A leucine stands out from one helix of the target, a greasy side chain among polar neighbours. The target is UPF0102 protein A2Y40_02925 from unclassified Candidatus Margulisiibacteriota, and the binder is an antibody Fv. Every structure and binding effect here is computed, not measured.

Target sequence: MTTISKNIGDSGELLASQYLTEKSYIIRETNYHSKYGEIDLIAQDADTLVFVEVKNYSKSNYISLYNAISKHKQQKIIRTAKKYLLDKQIADMPSRFDVVLFEEGHFIEHIEGAFFI

Starting design: VH: EVKLVESGGGLVQPGGSLKLSCAASGITFSWYAMSWVRQTPEKRLEWVAYISDDGDDTYYPDTVKGRFTISRDNAKNSLYLQMSSLRSEDTAMYYCARLLLLFRDVYVMDVWGAGTTVTVSS VL: DIQMTQSPSSLSASLGGKVTITCKASQDILKILAWYQHKPGKGPRLLIQYASSLLPDIPSRFTGSGSGRDYSFSISNLEPEDIAIYYCLQLRIPYTFGGGTQLEIK

Modelled complex:
């Protein structure tokens, strides 16, 4: 047990994990890092592996909840996902990239298949 | 469906040794961390061991550290608990449990076996 | 180590009634807590995680709440199948369980 002392400020990850678990997803990884980038959550929806980006906005944040993930960030997520698949020796499992949106800790939307390789 | 079956319990004298096994089916076993938990005769539940999905990380409470060793064989879908230097207070029903990741390094025990009884008595 | 104080240790209630069990942690556990039901001859059954989140197959008459150090678990509309021992579990290693509550229905 090494790093759960952070305050509720990491609550986006916690909120998303709770949301996905309530939808019967299996959480595989949280905050997965590679030299290419990071993925907020890796989960499994039945036979599909799901790489999840979590956005949690505050009331003081004027940025639109639905802003698309930049192509640059998409590529970092894709490279990190490929490393995960290699490290876990996963060759034949369908996968997708999702976004889960929160505002002030309240669920807004789950966008399945938000982008593709 | 996920199923965990413990075996290897029995009667053993103080100072003795015993190895428990847990056979898993209905899951990709190598994807999950696992734990052993025991229920004492007083009906208290006590966690006794943790092992990561690949077997590289193990943790024990002070009450059993140095006496118990958790291990796994992912090719055989099997979890083990080697117990040595057994004491009367180790008498309990022993359960294996699958760990489901919630976030970071926090896990909940979502599936348990029905248990195997260990009695340490003269 | 985080100590969990569960009360009461036993209780008896009528069918259709409601009971409440509490757990107090020795420090803030940030709602990282689960509730279990344990019947003879079976392994414990996970009912609630995150202090209040019901597992999909668990009837809504089971509820959990709380924050900080103070957590509650309730069963409403008691049924005969609810006879069991109930435990809270704080989910930071080293895991520690509450002492358990034996529920009986009179």
């Amino acid at each position: 047990m090494t790093t759960i002392s952070k305050n509720i400020g990491d609550s986006g990850e916690l909120l998303a994990s709770q949301y996905l678990t309530e939808k019967s997803y299996i959480i595989r990884e949280t905050n997965y890092h590679s030299k290419y980038g990071e993925i907020d959550l890796i989960a499994q929806d039945a036979d599909t592996l799901v790489f999840v980006e979590v956005k949690n906005y505050s009331k003081s944040n004027y940025i639109s909840l639905y802003n698309a993930i930049s192509k640059h960030k998409q590529q970092k997520i894709i490279r990190t996902a490929k490393k995960y698949l290699l490290d876990k020796q996963i060759a034949d499992m369908p996968s997708r990239f999702d976004v889960v949106l929160f505002e002030e800790g309240h669920f807004i939307e789950h966008i399945e298949g938000a982008f593709f390789i | 469906e996920v199923k965990l079956v413990e075996s290897g319990g029995g009667l053993v004298q103080p100072g003795g040794s015993l190895k428990l096994s847990c056979a898993a089916s209905g899951i990709t076993f190598s994807w999950y961390a696992m734990s052993w938990v025991r229920q004492t005769p007083e009906k208290r539940l006590e966690w006794v061991a943790y092992i990561s999905d690949d077997g590289d990380d193990t943790y024990y409470p002070d009450t059993v550290k140095g006496r118990f060793t958790i291990s796994r064989d992912n090719a055989k879908n099997s979890l083990y608990l080697q117990m040595s230097s057994l004491r009367s207070e180790d008498t309990a029903m022993y359960y294996c449990a699958r760990l489901l990741l919630l976030f970071r390094d926090v896990y909940v025990m979502d599936v348990w076996g029905a248990g195997t009884t260990v009695t340490v008595s003269s | 180590d985080i100590q969990m104080t569960q009360s009461p240790s036993s209780l008896s209630a009528s069918l259709g009634g409601k009971v409440t069990i509490t757990c107090k942690a020795s420090q803030d556990i940030l709602k990282i807590l689960a509730w279990y039901q344990h019947k003879p001859g079976k392994g414990p059954r996970l009912l609630i995680q995150y202090a209040s989140s019901l597992l999909p197959d668990i009837p809504s008459r089971f509820t959990g709440s709380g924050s900080g150090r103070d957590y509650s678990f309730s069963i409403s509309n008691l049924e005969p199948e609810d006879i069991a021992i109930y435990y809270c579990l704080q989910l930071r290693i080293p895991y520690t369980f509450g002492g358990g509550t034996q529920l009986e229905i009179k």

Binder residues are marked HC (heavy chain) or LC (light chain) and numbered sequentially along each chain; unmarked residues are the target's. That leucine, L14, initially meets HC F103 and LC Y50. HC R104 forms a salt bridge with E13, HC D53 forms another with K88, and HC W31 lies against R28, I90 and M93.

The predicted effect of HC Y59G + HC L100P + HC R104K on affinity is strongly detrimental. No reliable complex emerges. The first two positions only graze the target, but lysine may not reproduce arginine's reach to E13, and proline may distort CDR-H3.

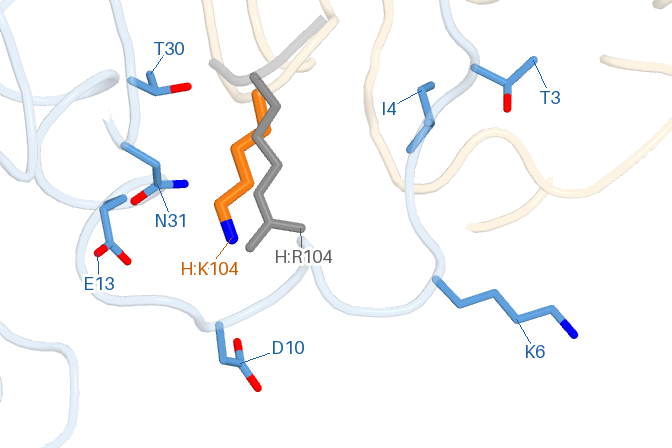
HC R104K near E13 and T30, with the old side chain gray, the new one orange and target residues blue. These views use one predicted model apiece and draw its polar contacts as dashes; the text goes by what most predictions agree on, which may be fewer bonds.

Consider HC L101I + LC R92G, which is predicted to improve binding. The isoleucine keeps I27 and trades E29 for R28, while glycine gives up arginine's packing against I4. The pose shifts and HC D105 gains a hydrogen bond with T3, perhaps because removing the arginine makes room for the target's N-terminus. Both substitutions carry forward.

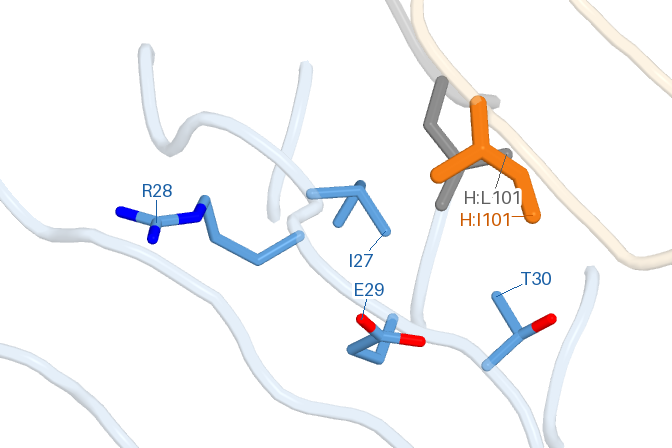
HC L101I beside I27, R28 and E29.

The binder is next changed by HC I101K + LC Y50T + LC Q90W, and severe impairment of binding is predicted. The mutant cannot be placed with confidence. Lysine brings charge beside I27 and R28, and threonine probably cannot span L14, S17, Q18 and T21 as tyrosine does.

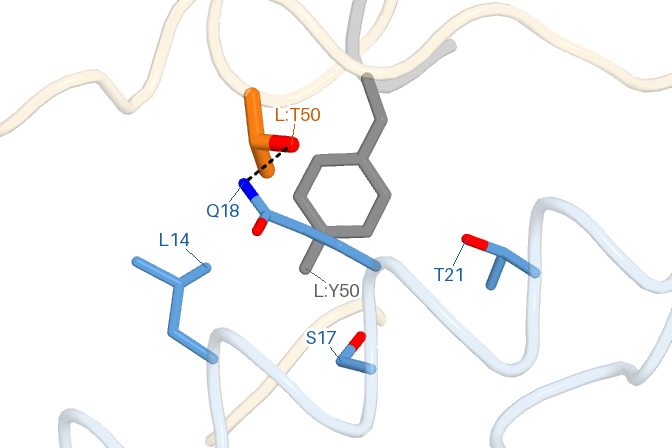
LC Y50T beside L14, S17, Q18 and T21.

For HC F103V + LC L30M + LC I93T, the computed call is much weaker binding than the best design so far. Valine retains L14 but loses I8 and E13. In a shifted pose, LC M30 meets I4 and K6 instead of I8 and G9, and the backbone pairing at LC 93 slips from T3 to T2.

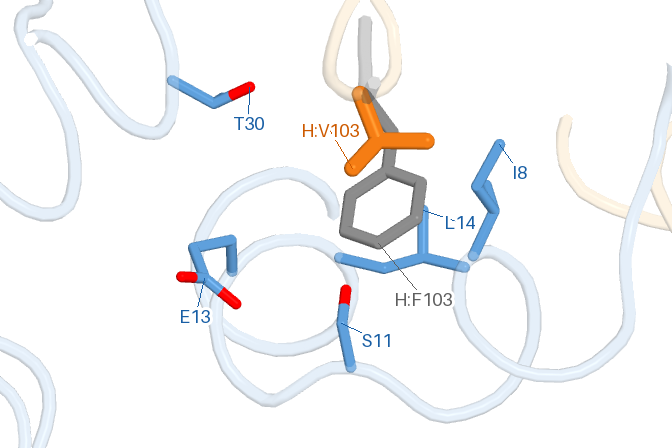
HC F103V beside I8, E13 and L14.

The expected effect of HC I101V + HC D105L + LC P94D on affinity is very harmful. With no dependable pose, the cause is uncertain. Leucine replaces a charged side chain lying against T3, and losing proline may loosen CDR-L3.

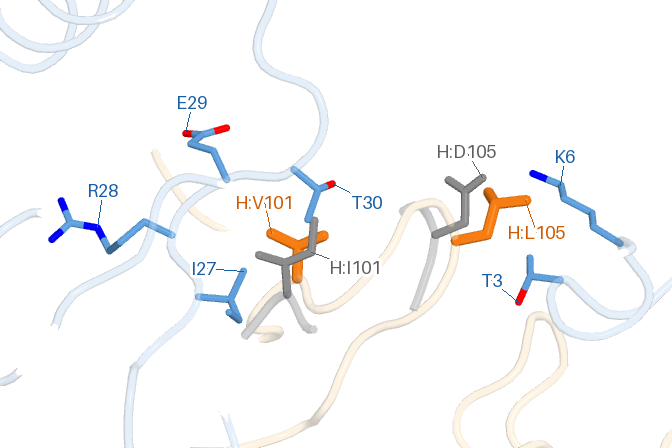
HC D105L + HC I101V laid onto the earlier design's pose, near T3, K6, I27 and R28.

Consider HC L99A + HC I101L + LC I32F, which greatly improves modelled binding. Where isoleucine reaches only I4, LC F32 spans I4, N7 and L14, so its broad ring plausibly fills spare room. The restored HC L101 meets I27 and E29 again, and neither residue at HC 99 holds a steady contact. No substitution can take sole credit, and all three carry forward.

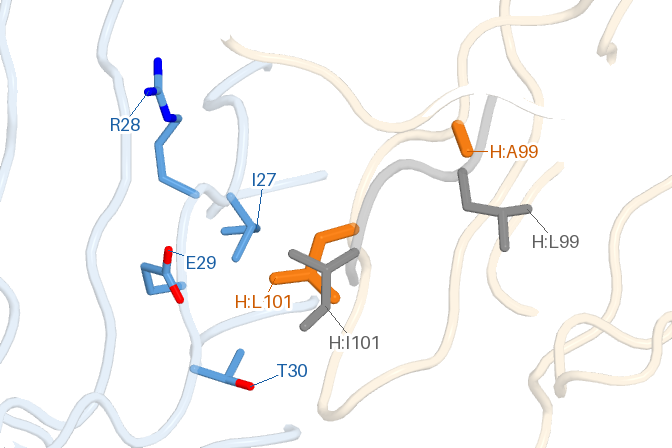
HC I101L + HC L99A, with I27, R28 and E29.

Changing the binder by HC L101V + LC I29A brings a large predicted impairment. Valine keeps I27 but swaps E29 for R28, and alanine loses I4. As the pose shifts, HC F103 loses N7, S17 and T30. Isoleucine makes the same swap in an earlier, improved mutant, so reduced bulk seems the likelier cause.

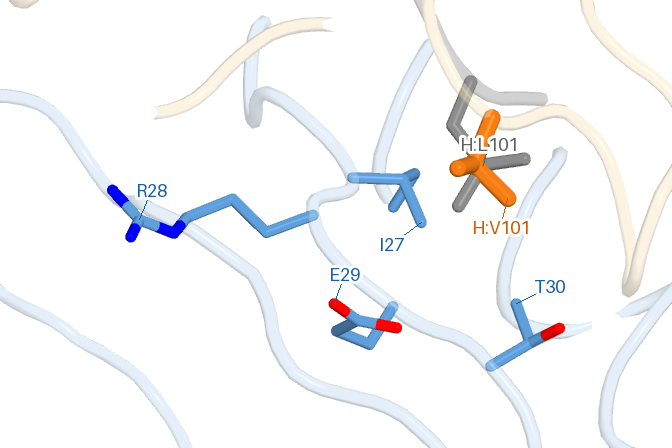
HC L101V beside I27, R28 and E29.

For HC L102F + HC F103G, the prediction is sharply weakened binding. Glycine removes the ring nestled among N7, E13, L14, S17, T30 and L41, presumably leaving a hollow. The new phenylalanine next door meets Q18 instead, and that position's backbone hydrogen bond to S17 disappears.

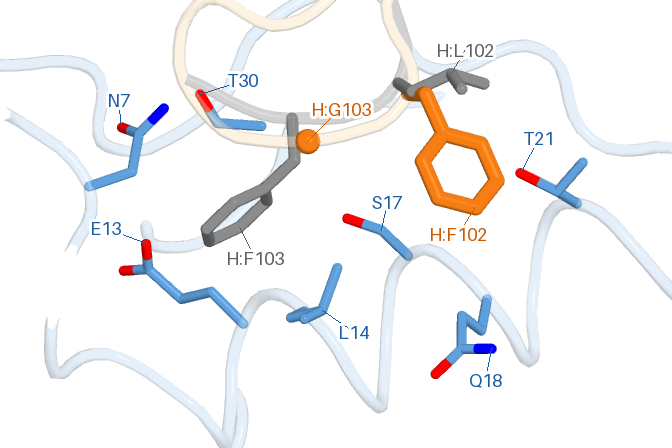
HC F103G + HC L102F near L14, S17, Q18 and T30.

The modelled effect of HC W31Y + HC V106L + LC P94K on affinity is heavily detrimental. The smaller aromatic keeps R28 and M93 but loses Q44, leucine still meets I4, and lysine picks up M1. These modest changes hardly explain the drop, though HC R104 and HC D105 also lose backbone hydrogen bonds to N7 and T3.

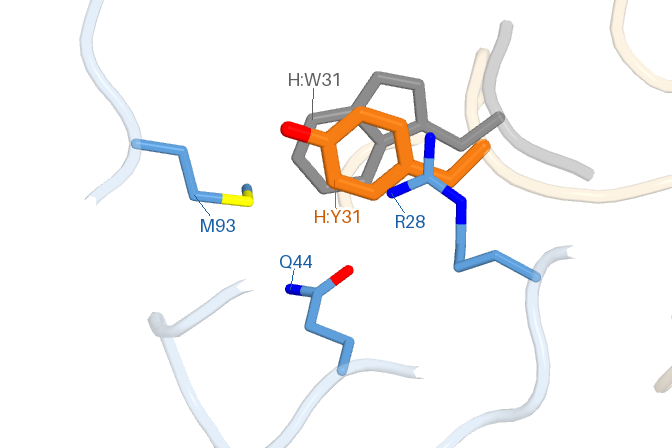
HC W31Y beside R28, Q44 and M93.

Take HC F103H + LC F32W, which is expected to worsen binding greatly. No trustworthy arrangement is found. Both phenylalanines contact N7 and L14; histidine may be too polar for this shared patch, and tryptophan too bulky.

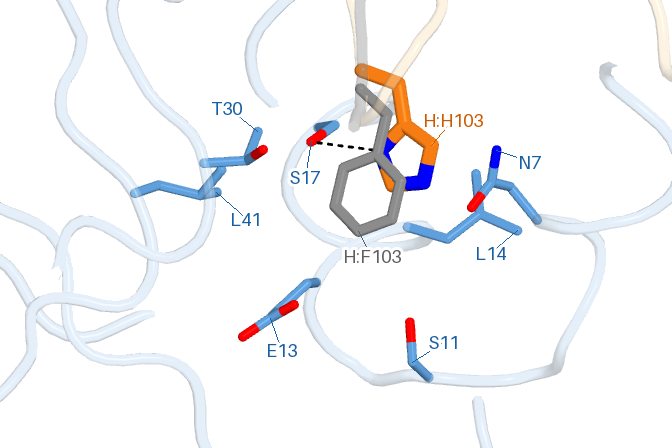
HC F103H among N7, L14, T30 and L41.

The binder is changed by LC D28N + LC L30Q + LC P56N, and impaired binding follows in the prediction. LC N28 has no stable contact. Glutamine exchanges leucine's packing against I4 and N7 for a hydrogen bond to the G9 backbone, and LC N56 bonds to S24. These polar gains apparently do not repay the lost packing, or HC R104's lost hold on N7.

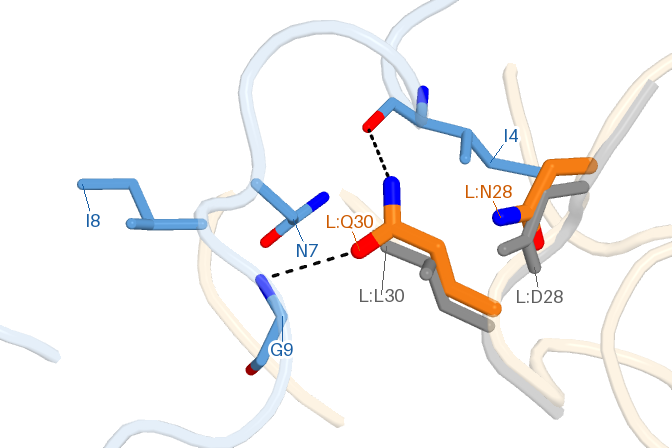
LC L30Q + LC D28N near I4, N7 and G9.

For HC L101Q + HC F103N + LC Q27T, the computed verdict is far weaker binding. The pose is unresolved. LC Q27 only brushes T2, so the likelier cost lies in offering polar amides to I27, L14 and L41 in place of hydrocarbon.

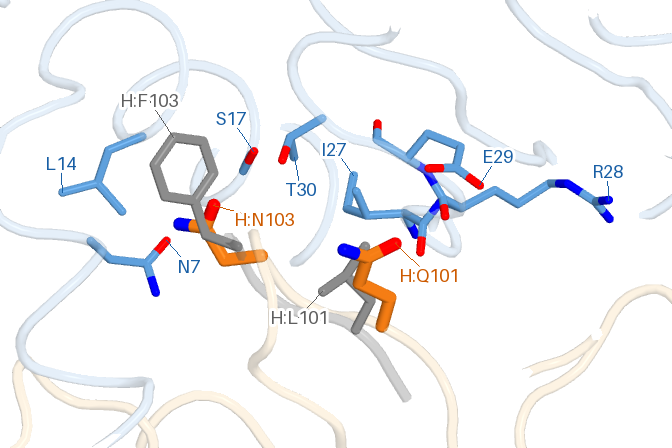
HC F103N + HC L101Q near L14, I27 and T30.

The predicted effect of HC V106T + LC L30Y + LC Y50L on affinity is strongly adverse. Threonine keeps I4, but LC Y30 loses N7 and the shorter LC L50 loses T21. HC F103 also parts from N7, S17 and T30, suggesting that its seating depends on surrounding residues.

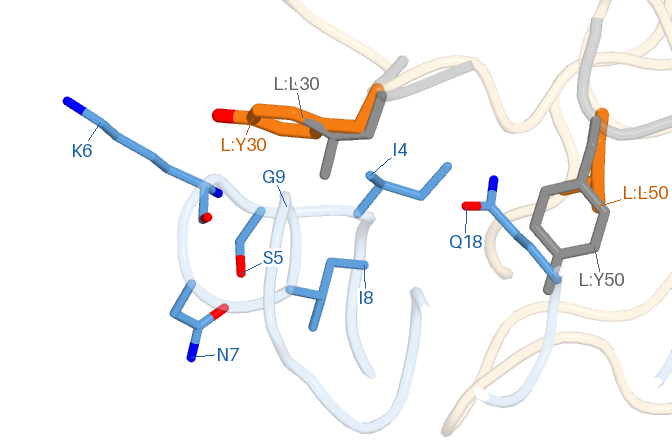
LC L30Y + LC Y50L near I4, N7 and Q18.

Consider HC R104Q + LC I93Y, which makes computed binding much worse. Glutamine keeps the backbone bond to T30 but loses arginine's bonds to K6 and N7. Tyrosine pairs its backbone with T2 rather than T3, as threonine does at this position, and the pose shifts. This altered register may suit the target poorly.

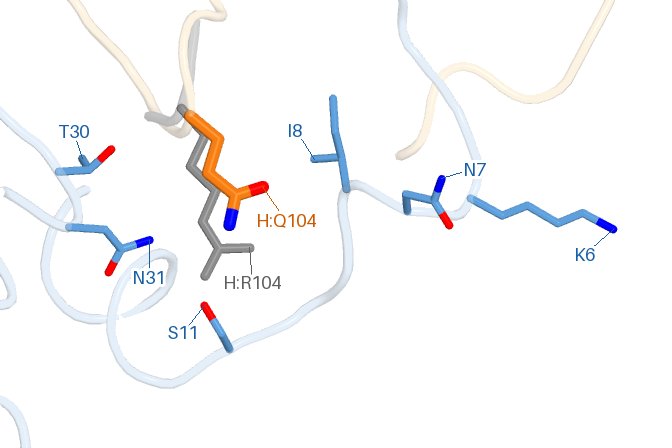
HC R104Q beside K6, N7 and T30.

With the binder changed by HC F103W + HC V106N + LC F32Y, a large impairment is expected. The antibody adopts a different pose, with tryptophan against another surface that includes Y66, I69 and F115. Asparagine and tyrosine both lose I4. The original site may not accommodate the larger rings or the added polarity.

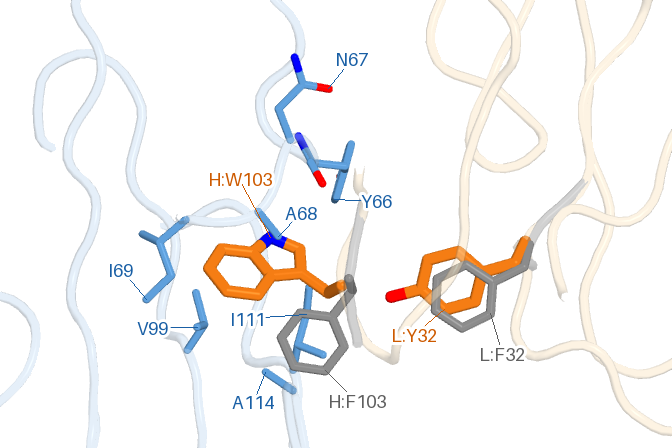
HC F103W + LC F32Y near Y66, I69 and I111, with the old binder laid onto the new pose.

For HC F103A + HC R104K, the modelled call is greatly weakened binding. Alanine only skims the pocket that phenylalanine fills. Lysine stays near K6 and keeps the backbone bond to N7, but loses the hydrogen bonds to K6 and T30 despite preserving the charge.

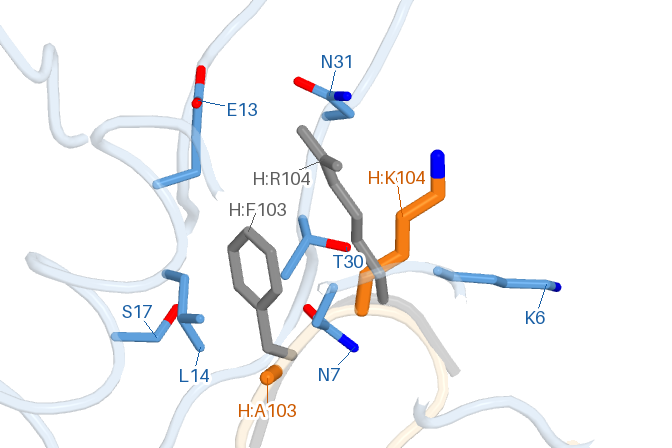
HC F103A + HC R104K near K6, N7, L14 and T30.

The computed effect of HC L100E + LC L91G + LC G92R on affinity is severely detrimental. No convincing complex forms, and the old contacts explain little, since these positions touch the target lightly at most. The leucines may support the loops, and the returning arginine may crowd the target's N-terminus.

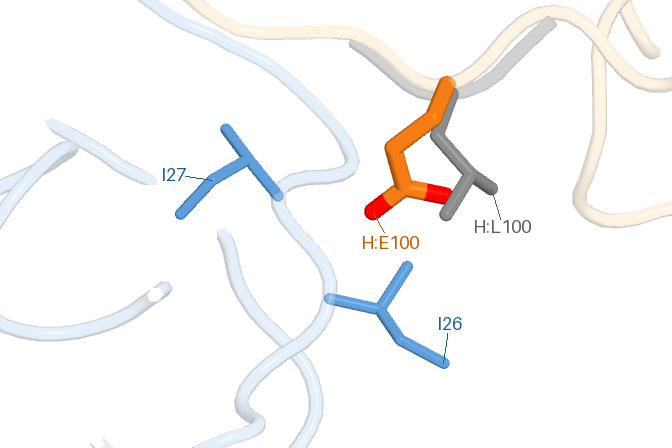
HC L100E beside I26 and I27.

The best design overall is the sixth mutant, which differs from the start by HC L99A + LC I32F + LC R92G. It is predicted to bind far better than the starting design, with a confidently modelled interface.

Final design: VH: EVKLVESGGGLVQPGGSLKLSCAASGITFSWYAMSWVRQTPEKRLEWVAYISDDGDDTYYPDTVKGRFTISRDNAKNSLYLQMSSLRSEDTAMYYCARALLLFRDVYVMDVWGAGTTVTVSS VL: DIQMTQSPSSLSASLGGKVTITCKASQDILKFLAWYQHKPGKGPRLLIQYASSLLPDIPSRFTGSGSGRDYSFSISNLEPEDIAIYYCLQLGIPYTFGGGTQLEIK

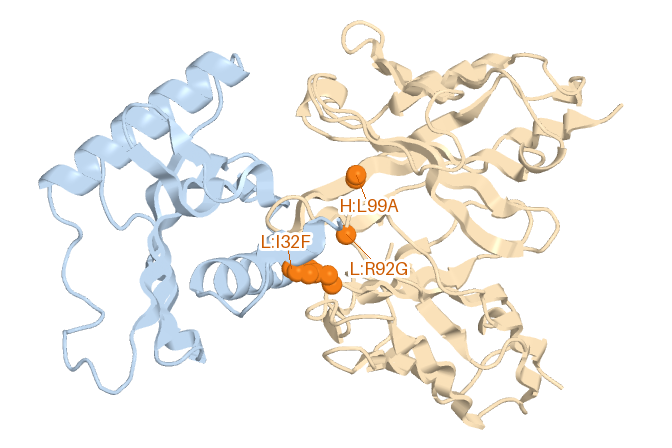
The whole final complex, with the target pale blue, the binder pale orange and side chains that differ from the start as orange spheres.

The predictions favor two phenylalanines around L14 and N7: HC F103, reaching toward T30 and L41, and LC F32, reaching I4. They favor aliphatic side chains around I4 (HC V106, LC I29 and LC L30), leucine at HC 101 against I27, and large aromatics at HC 31 and LC 50. Polar anchors complete the interface: HC R104 bonds to K6, N7 and T30, HC D105 and HC D53 form salt bridges with K6 and K88 respectively, and LC I93 pairs its backbone with T3. Small residues at HC 99 and LC 92 accompany the gains.

Because every mutant combines substitutions, these preferences are inferences. On that footing, the predictions argue against replacing HC F103 or HC R104, enlarging the ring at LC 32, shortening the side chains against I4 and I27, or trading hydrophobic contact for polar groups.